# Varying a minibinder against 2-phospho-L-lactate guanylyltransferase

The target is 2-phospho-L-lactate guanylyltransferase from unclassified Acidobacteriota.

Target sequence: MKTVLLPVKAFGSAKRRLAPVCDEETRAGLACAMLSDVLRALSRTRGPERIIVFTAADEVTHMARSFGFEVMIERSVEGHSAAVNRIVSELLPNASRILSIASDLPRLAPTDIDFVMEAAADPITLIPSQDWTGTNGVVFIPPAHIVMEYGEGSFRRHLSKASAAGYPSDILNVPGIAFDIDMPRDLQAFLDDPLKDSETWRYLSGRLSR

Starting binder: SFKIKLKILPLPKGATQESREEYEKRHQEYAKALRKFAESGSDKQRKATMKANEKHMKLYAEIRAKYGQ

Folding the sequences together gives this model.
């Protein structure tokens, strides 16, 4: 079963690197708006056979279910990365491939997901952020699996892990997946060329007009 | 040391041997840069590796455009 996993953290802890230019309420609203855009894109995909939102946050669960998505509840205090790695391990026996994808991709199109699900042929495929400091997507073709460690420098860490495990690996640069809003410059880049039909733009334009 | 296995993209059947050798050389340069990035993690090496990836992909696209008809 071609499976998409969308891990999502609570909005209150989101986008801490934007603190210099956005207060906490704006950061939480932005995270929510970007998630809405990602869920809408996922609802329009053709390739995935199963789409799972994985979260401990009730607000995320409610949004995901309103789109009709399956939700798996994160019930452990083992930390988000450990929880994501465990759920990937649990899904692998019943999947032909698993795409784990970030939730802060305001430019994600359904065709980006469908492309990745078809183009990924190696045991491990990495989809970096546009500056290659982070990892915005990983495709696992069973039985291949690496332990993911998200955060700053994660793309290099995941390259190293795939190499240490001896897996053939590929890198796909996918613009709609590569662009995430994490730093003030990302926010400015989005505002300079916005997707005006996005919830992200609707939220930011209403919020930043004072 | 790190062992990164990168798949070499297939060139069009009409591509010359000279084009194949140039692409393979550029791909080897990218693969070497990627291994250095995976080992060191420096910003300088990251940017160099991104540039090497861009160069080898531009060459691939040029070869496909010229011989992929």
């Amino acid at each position: 079963m071609k499976t998409v996993l969308l891990p999502v953290k609570a909005f209150g802890s989101a986008k801490r690197r934007l603190a210099p230019v956005c207060d906490e309420e704006t950061r939480a609203g932005l995270a929510c708006a970007m998630l809405s855009d990602v869920l809408r894109a996922l609802s329009r995909t053709r390739g995935p056979e199963r789409i799972i939102v994985f979260t401990a946050a009730d607000e995320v669960t409610h949004m995901a279910r309103s789109f009709g998505f399956e939700v798996m509840i994160e019930r452990s205090v083992e930390g988000h990365s450990a929880a994501v790695n465990r759920i990937v391990s649990e899904l692998l026996p019943n999947a032909s491939r698993i795409l784990s994808i970030a939730s802060d991709l305001p430019r994600l199109a359904p065709t980006d997901i469908d492309f990745v699900m078809e183009a990924a042929a190696d045991p491990i495929t990495l989809i970096p952020s546009q500056d290659w400091t982070g990892t915005n997507g990983v495709v696992f073709i069973p039985p291949a699996h690496i332990v993911m460690e998200y955060g700053e420098g994660s793309f290099r860490r995941h390259l190293s892990k795939a190499s240490a495990a001896g897996y053939p690996s590929d890198i796909l640069n996918v613009p709609g997946i590569a662009f995430d809003i994490d730093m003030p410059r990302d926010l400015q880049a989005f505002l300079d060329d916005p997707l005006k039909d996005s919830e992200t733009w609707r939220y930011l334009s209403g919020r930043l007009s004072r | 040391s790190f062992k990164i296995k990168l798949k070499i993209l297939p060139l069009p059947k009409g591509a010359t041997q000279e084009s194949r050798e140039e692409y393979e050389k550029r791909h080897q340069e990218y693969a070497k840069a990627l291994r250095k990035f995976a080992e060191s993690g420096s910003d300088k090496q990251r940017k160099a590796t991104m540039k090497a990836n861009e160069k080898h992909m531009k060459l691939y696209a040029e070869i496909r455009a010229k011989y992929g008809q």

Every structure and binding effect described here is predicted by computation rather than measured.

1. Y30M replaces a tyrosine in the binder's first helix that rests against target W132. This variant is predicted to perform far better than the start and becomes the parent sequence, the one on which further changes are made. Methionine still touches W132, while binder K3 gains a backbone hydrogen bond with target S169, and binder F2 and I4 reach target L159 and I171, respectively. Binder R46 and M50 give up some packing around W132. A slimmer, more flexible side chain may let the whole binder settle into a better position.

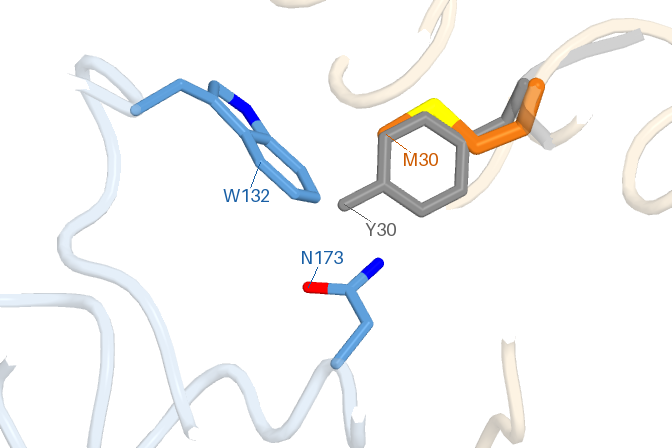
Y30M beside target W132 and N173, with the old binder laid onto the new pose, the old side chain gray, the new one orange and target residues blue. Throughout, dashed lines are the polar contacts of just the one model drawn; the text follows the consensus of the predictions, so the two can differ.

2. F37H changes a first-helix phenylalanine that lies against target W132, F155 and R156. When you put it into the binder, predicted affinity falls sharply, so F37 stays. Histidine keeps the F155 and R156 contacts but trades packing on W132 for a hydrogen bond to its backbone. The smaller, more polar ring probably fills this largely hydrophobic site less well.

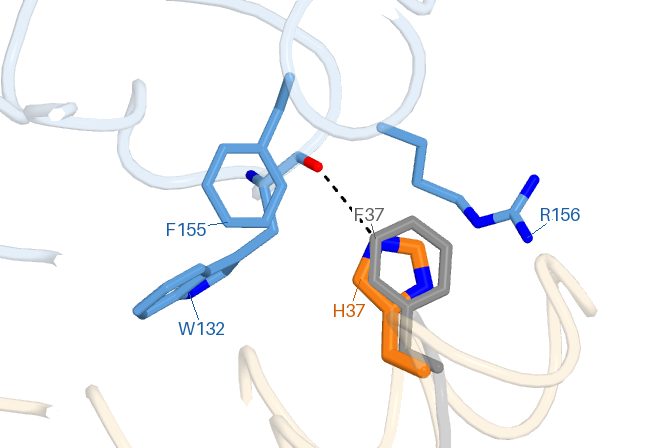
F37H among target W132, F155 and R156.

3. F2H alters a loop residue near the binder's N-terminus that touches target L159, S160 and S163. With this change, the modelled complex is about as stable as before, and the parent sequence stands. Histidine makes no lasting target contact, which suggests that the phenylalanine's packing contributes little.

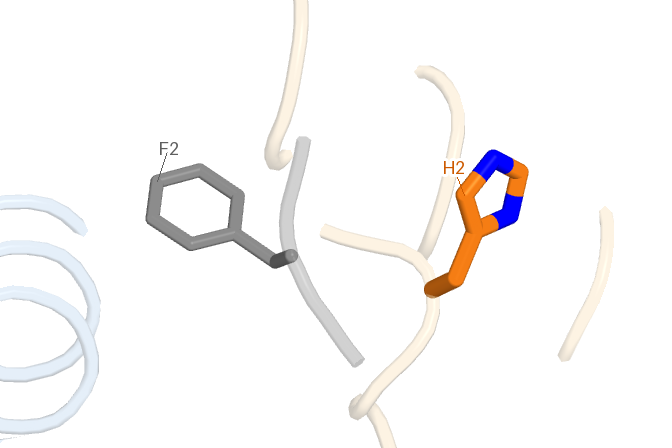
F2H, with the old binder laid onto the new pose and no target residue near enough to draw.

4. N53L replaces a second-helix asparagine that leans on target W132 and hydrogen-bonds to target N173. With it, the binder is expected to bind much less tightly, and the change is dropped. The variant cannot be placed reliably on the target, so its contacts are unknown. Leucine's side chain cannot form hydrogen bonds, and this spot may need a polar group.

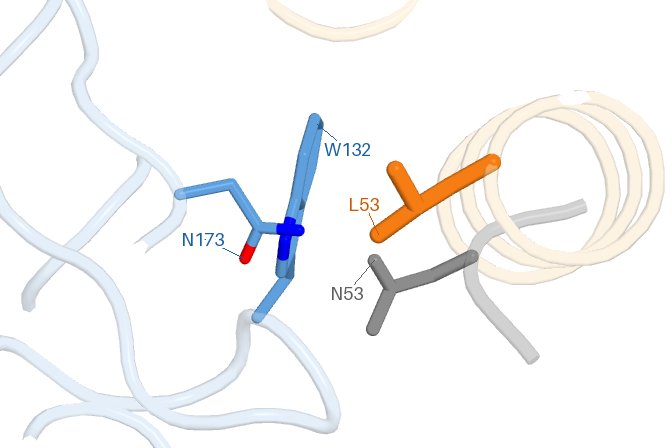
N53L with target W132 and N173.

5. F37Y adds a hydroxyl to the binder ring that meets target W132, F155 and R156. Predicted binding is flat against the parent sequence, which keeps F37. Tyrosine hydrogen-bonds to the W132 backbone, as histidine does, but also preserves the packing on that residue. The comparison suggests that a large ring against W132 matters more than the added bond.

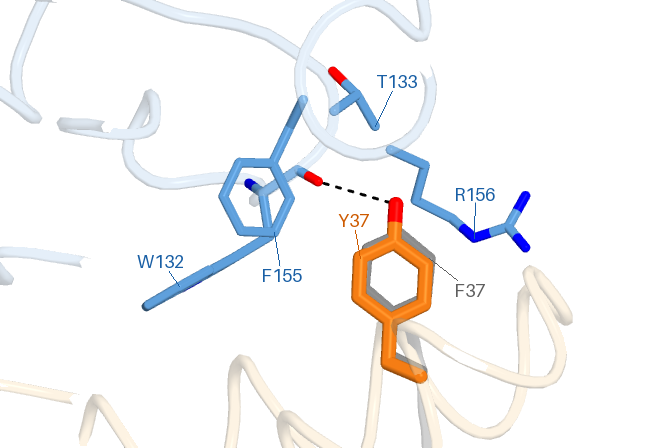
F37Y among target W132, T133, F155 and R156.

6. M50L changes a second-helix methionine in contact with target D131. Against the target, this form is predicted to perform worse than the parent sequence, and it is set aside. Leucine touches both D131 and target W132, while binder R46 loses its packing on D131. The branched side chain may fit this target loop awkwardly, though the contacts alone do not explain the loss.

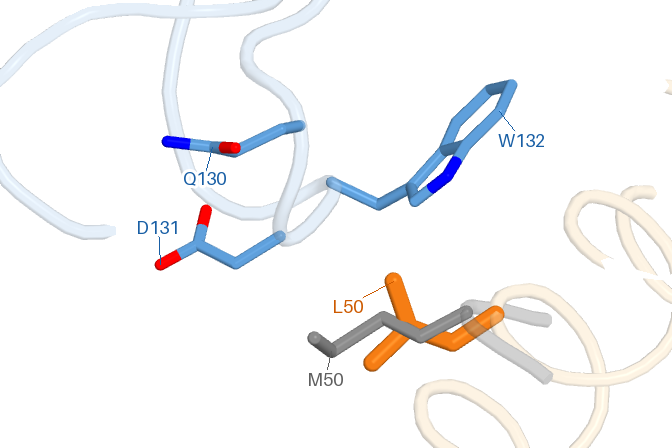
M50L beside target Q130, D131 and W132.

7. M57N replaces a methionine farther along the second helix that sits against target P175. When you make this change, computed affinity rises, and the variant becomes the parent sequence. Asparagine keeps the P175 contact and adds a hydrogen bond to target N173, while binder R46 regains its packing on target T133. The gain plausibly comes from giving N173 a polar partner without sacrificing packing.

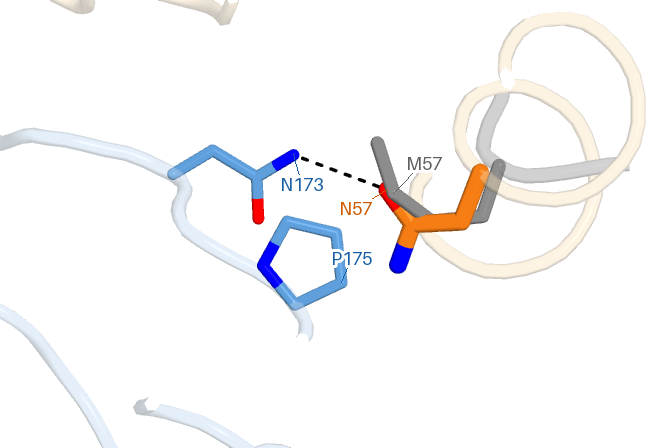
M57N beside target N173 and P175.

8. I4F, I8V and N53S arrive together. In the parent sequence, strand residue I4 touches target I171, loop residue I8 only grazes target F115 and N173, and N53 meets target W132 and N173. Once the binder acquires all three, the complex is predicted to be more stable, and all are carried forward. F4 spreads across target L159, S169 and I171, V8 remains peripheral, and S53 both touches and hydrogen-bonds to W132. Broader hydrophobic coverage at 4 and a small polar group at 53 could each help, but their effects cannot be separated.

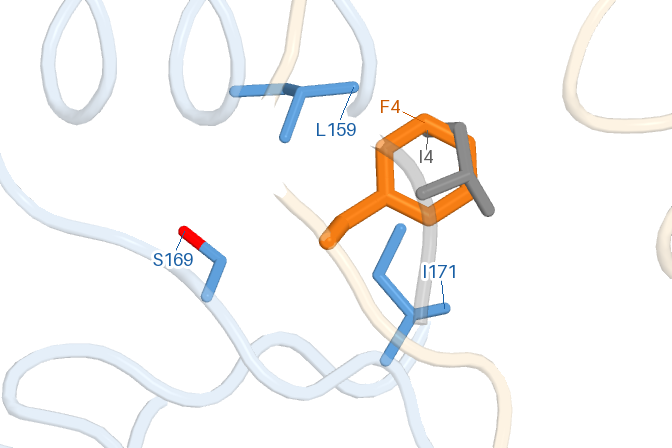
I4F against target L159, S169 and I171.

9. F2M swaps the binder ring lying on target L159, S160 and S163 for a flexible chain. The binder is expected to bind about as tightly, so F2 remains. Methionine reaches the same residues. Together with the histidine variant, this points to a tolerant position.

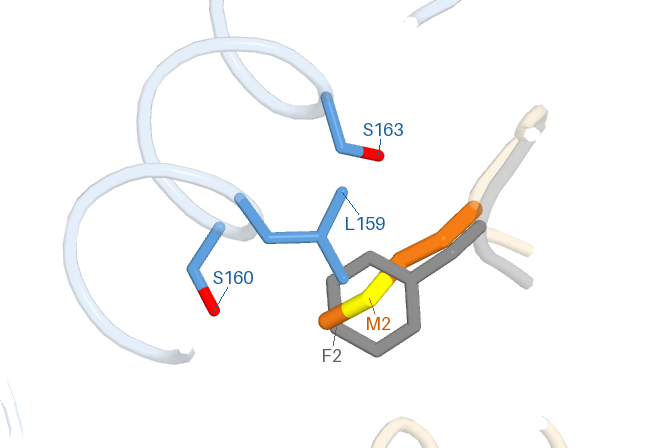
F2M beside target L159, S160 and S163.

10. L9Q, M50E and K66E change a loop leucine on target F115, the methionine on target D131 and W132, and a second-helix lysine with no stable target contact. Computed binding is level with the parent sequence, and none is kept. Q9 stays on F115 and hydrogen-bonds to target D112, and binder H56 bonds to target N173. E50 still touches D131, but neither it nor binder R46 packs against W132. Gains and losses may cancel, or each may be small.

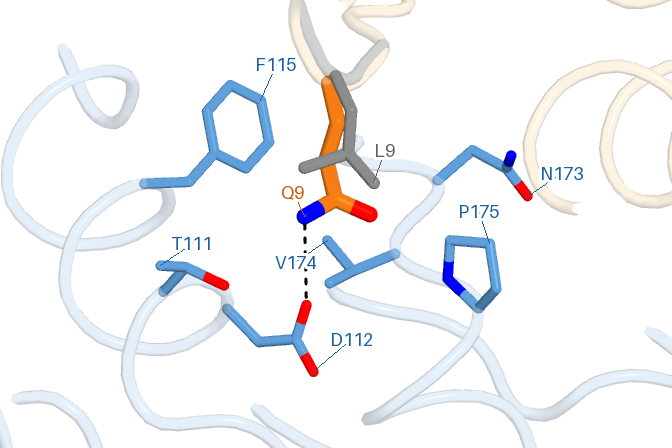
L9Q with nearby target residues, including D112, F115 and N173.

11. K5S shortens a binder strand residue whose backbone pairs with target S169 and I171. This form is predicted to perform on a par with the parent sequence, which retains K5. Serine preserves the pairing and adds a hydrogen bond to target D170. The backbone probably does the important work here.

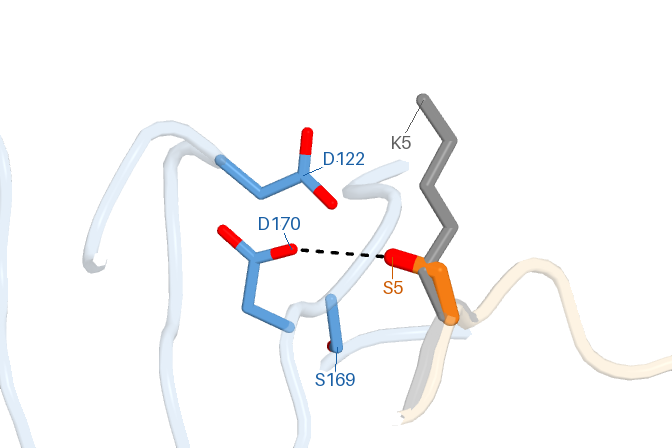
K5S near target D122, S169 and D170.

12. A33E puts a negative charge at a first-helix position that has no persistent contact with the target. When you introduce it, predicted affinity holds, and the parent sequence is unchanged. Glutamate finds no steady partner either, which likely explains the indifference. A new backbone hydrogen bond from binder E39 to target R156 brings no evident benefit.

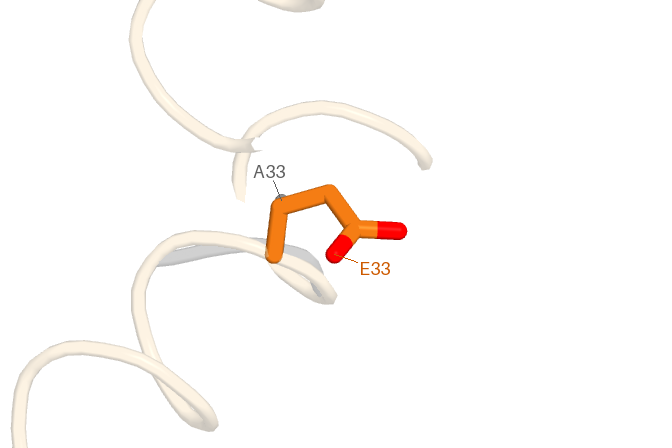
A33E, with no target residue close enough to show.

13. L9P, E22R and M50E replace the leucine on target F115, a first-helix glutamate with no regular target partner, and the methionine on target D131 and W132. Assuming the binder acquires all three, the modelled complex is about as stable as before, so none is adopted. P9 touches F115 and target P175, R22 stays off the interface, and E50 loses W132. Binder H56 and Y60 pick up target N173 and P175, respectively, possibly offsetting that loss.

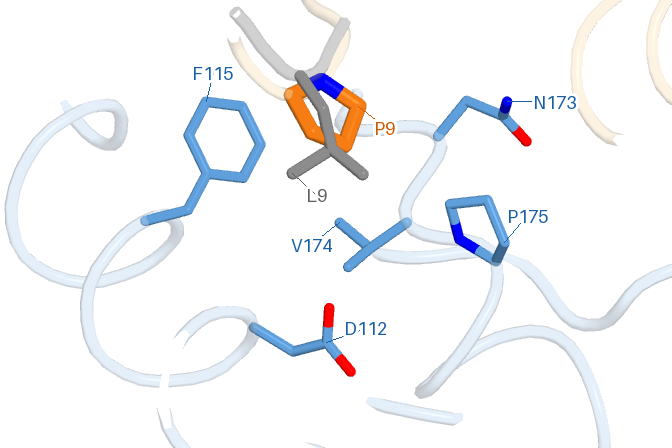
L9P with target D112, F115, N173, V174 and P175.

14. L9P now comes alone, replacing the loop leucine that rests on target F115. With it, the binder is expected to bind just as tightly, and L9 stays. Proline again touches F115 and target P175, and the contacts from binder H56 and Y60 reappear. Since these bring no clear gain by themselves, they are probably not hiding a large penalty in the previous variant.

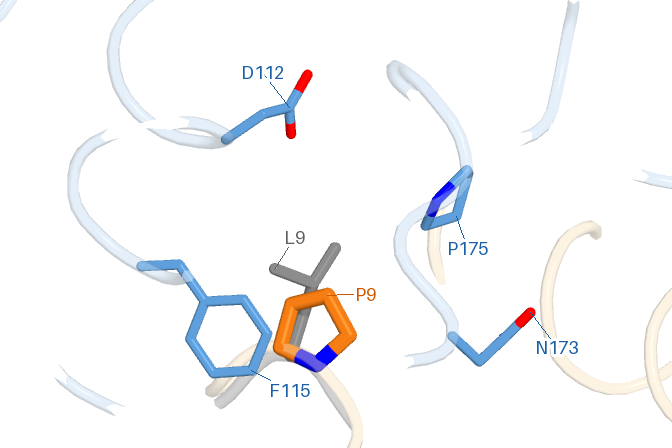
L9P beside target D112, F115, N173 and P175.

15. K3D, L9P and T49V span the binder's strand, loop and second helix. K3 touches target P168 and pairs with the backbone of target S169, L9 lies on target F115, and T49 meets target W132. Predicted binding is flat, leaving the parent sequence in place. The new residues keep all these contacts. Backbone pairing can survive a charge reversal, and valine resembles threonine in shape, which may explain the tolerance.

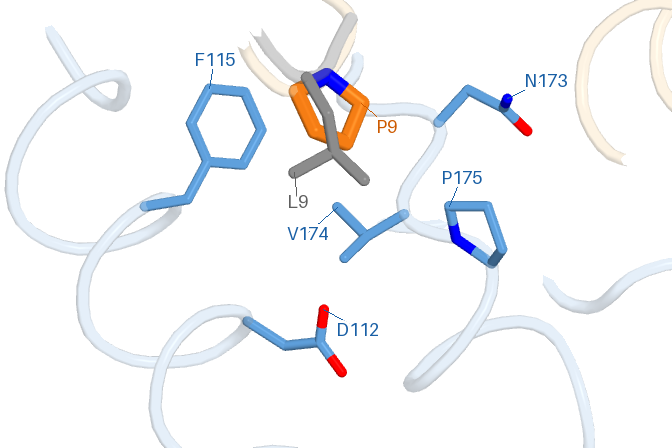
L9P near target residues including F115, N173 and P175.

16. E22K reverses the charge of a first-helix residue that makes no sustained target contact. Against the target, this form is predicted to match the parent sequence, and it is not kept. Lysine also finds no partner, so charge here seems to matter little.

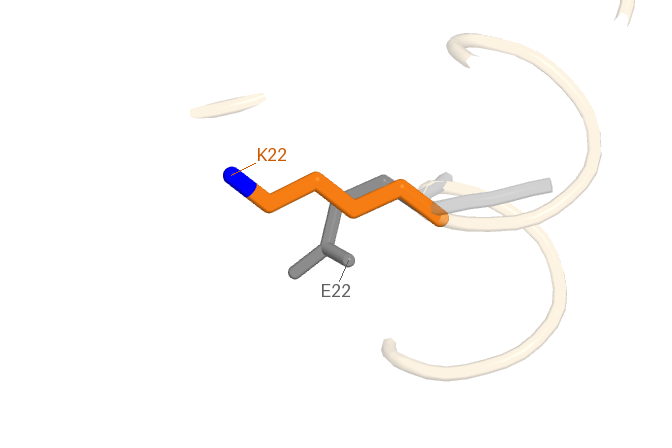
E22K, with no target residue within drawing range.

The best design overall is variant 8, which carries I4F, I8V, Y30M, N53S and M57N. It is predicted to bind far better than the start, and its interface is modelled with confidence.

Final binder: SFKFKLKVLPLPKGATQESREEYEKRHQEMAKALRKFAESGSDKQRKATMKASEKHNKLYAEIRAKYGQ

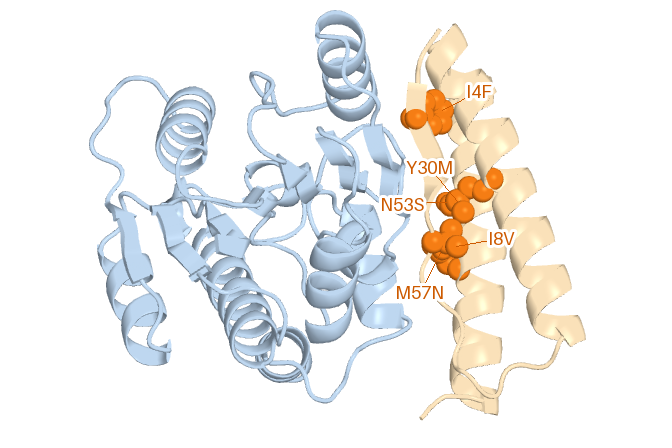
The whole final complex, with the target pale blue, the binder pale orange and side chains that differ from the start as orange spheres.

The predictions favor a binder that pairs a strand with target S169 to N173 and surrounds target W132 with helical side chains. Binder positions 3, 5 and 7 supply the backbone pairing, while hydrophobic F4, L6 and L34 cover target I171. Near W132, flexible methionine is strongly preferred to tyrosine at binder position 30, and position 37 calls for phenylalanine or tyrosine against target F155 and R156. Compact hydrogen-bonding residues suit the second helix: serine or asparagine at 53, and asparagine at 57 facing target N173.

The changes to avoid, according to the predictions, are histidine at binder position 37, leucine at 53 and, less severely, leucine at 50. Positions 2, 5, 9, 22 and 33 tolerate the substitutions tried, and extra contacts there do not by themselves improve predicted binding.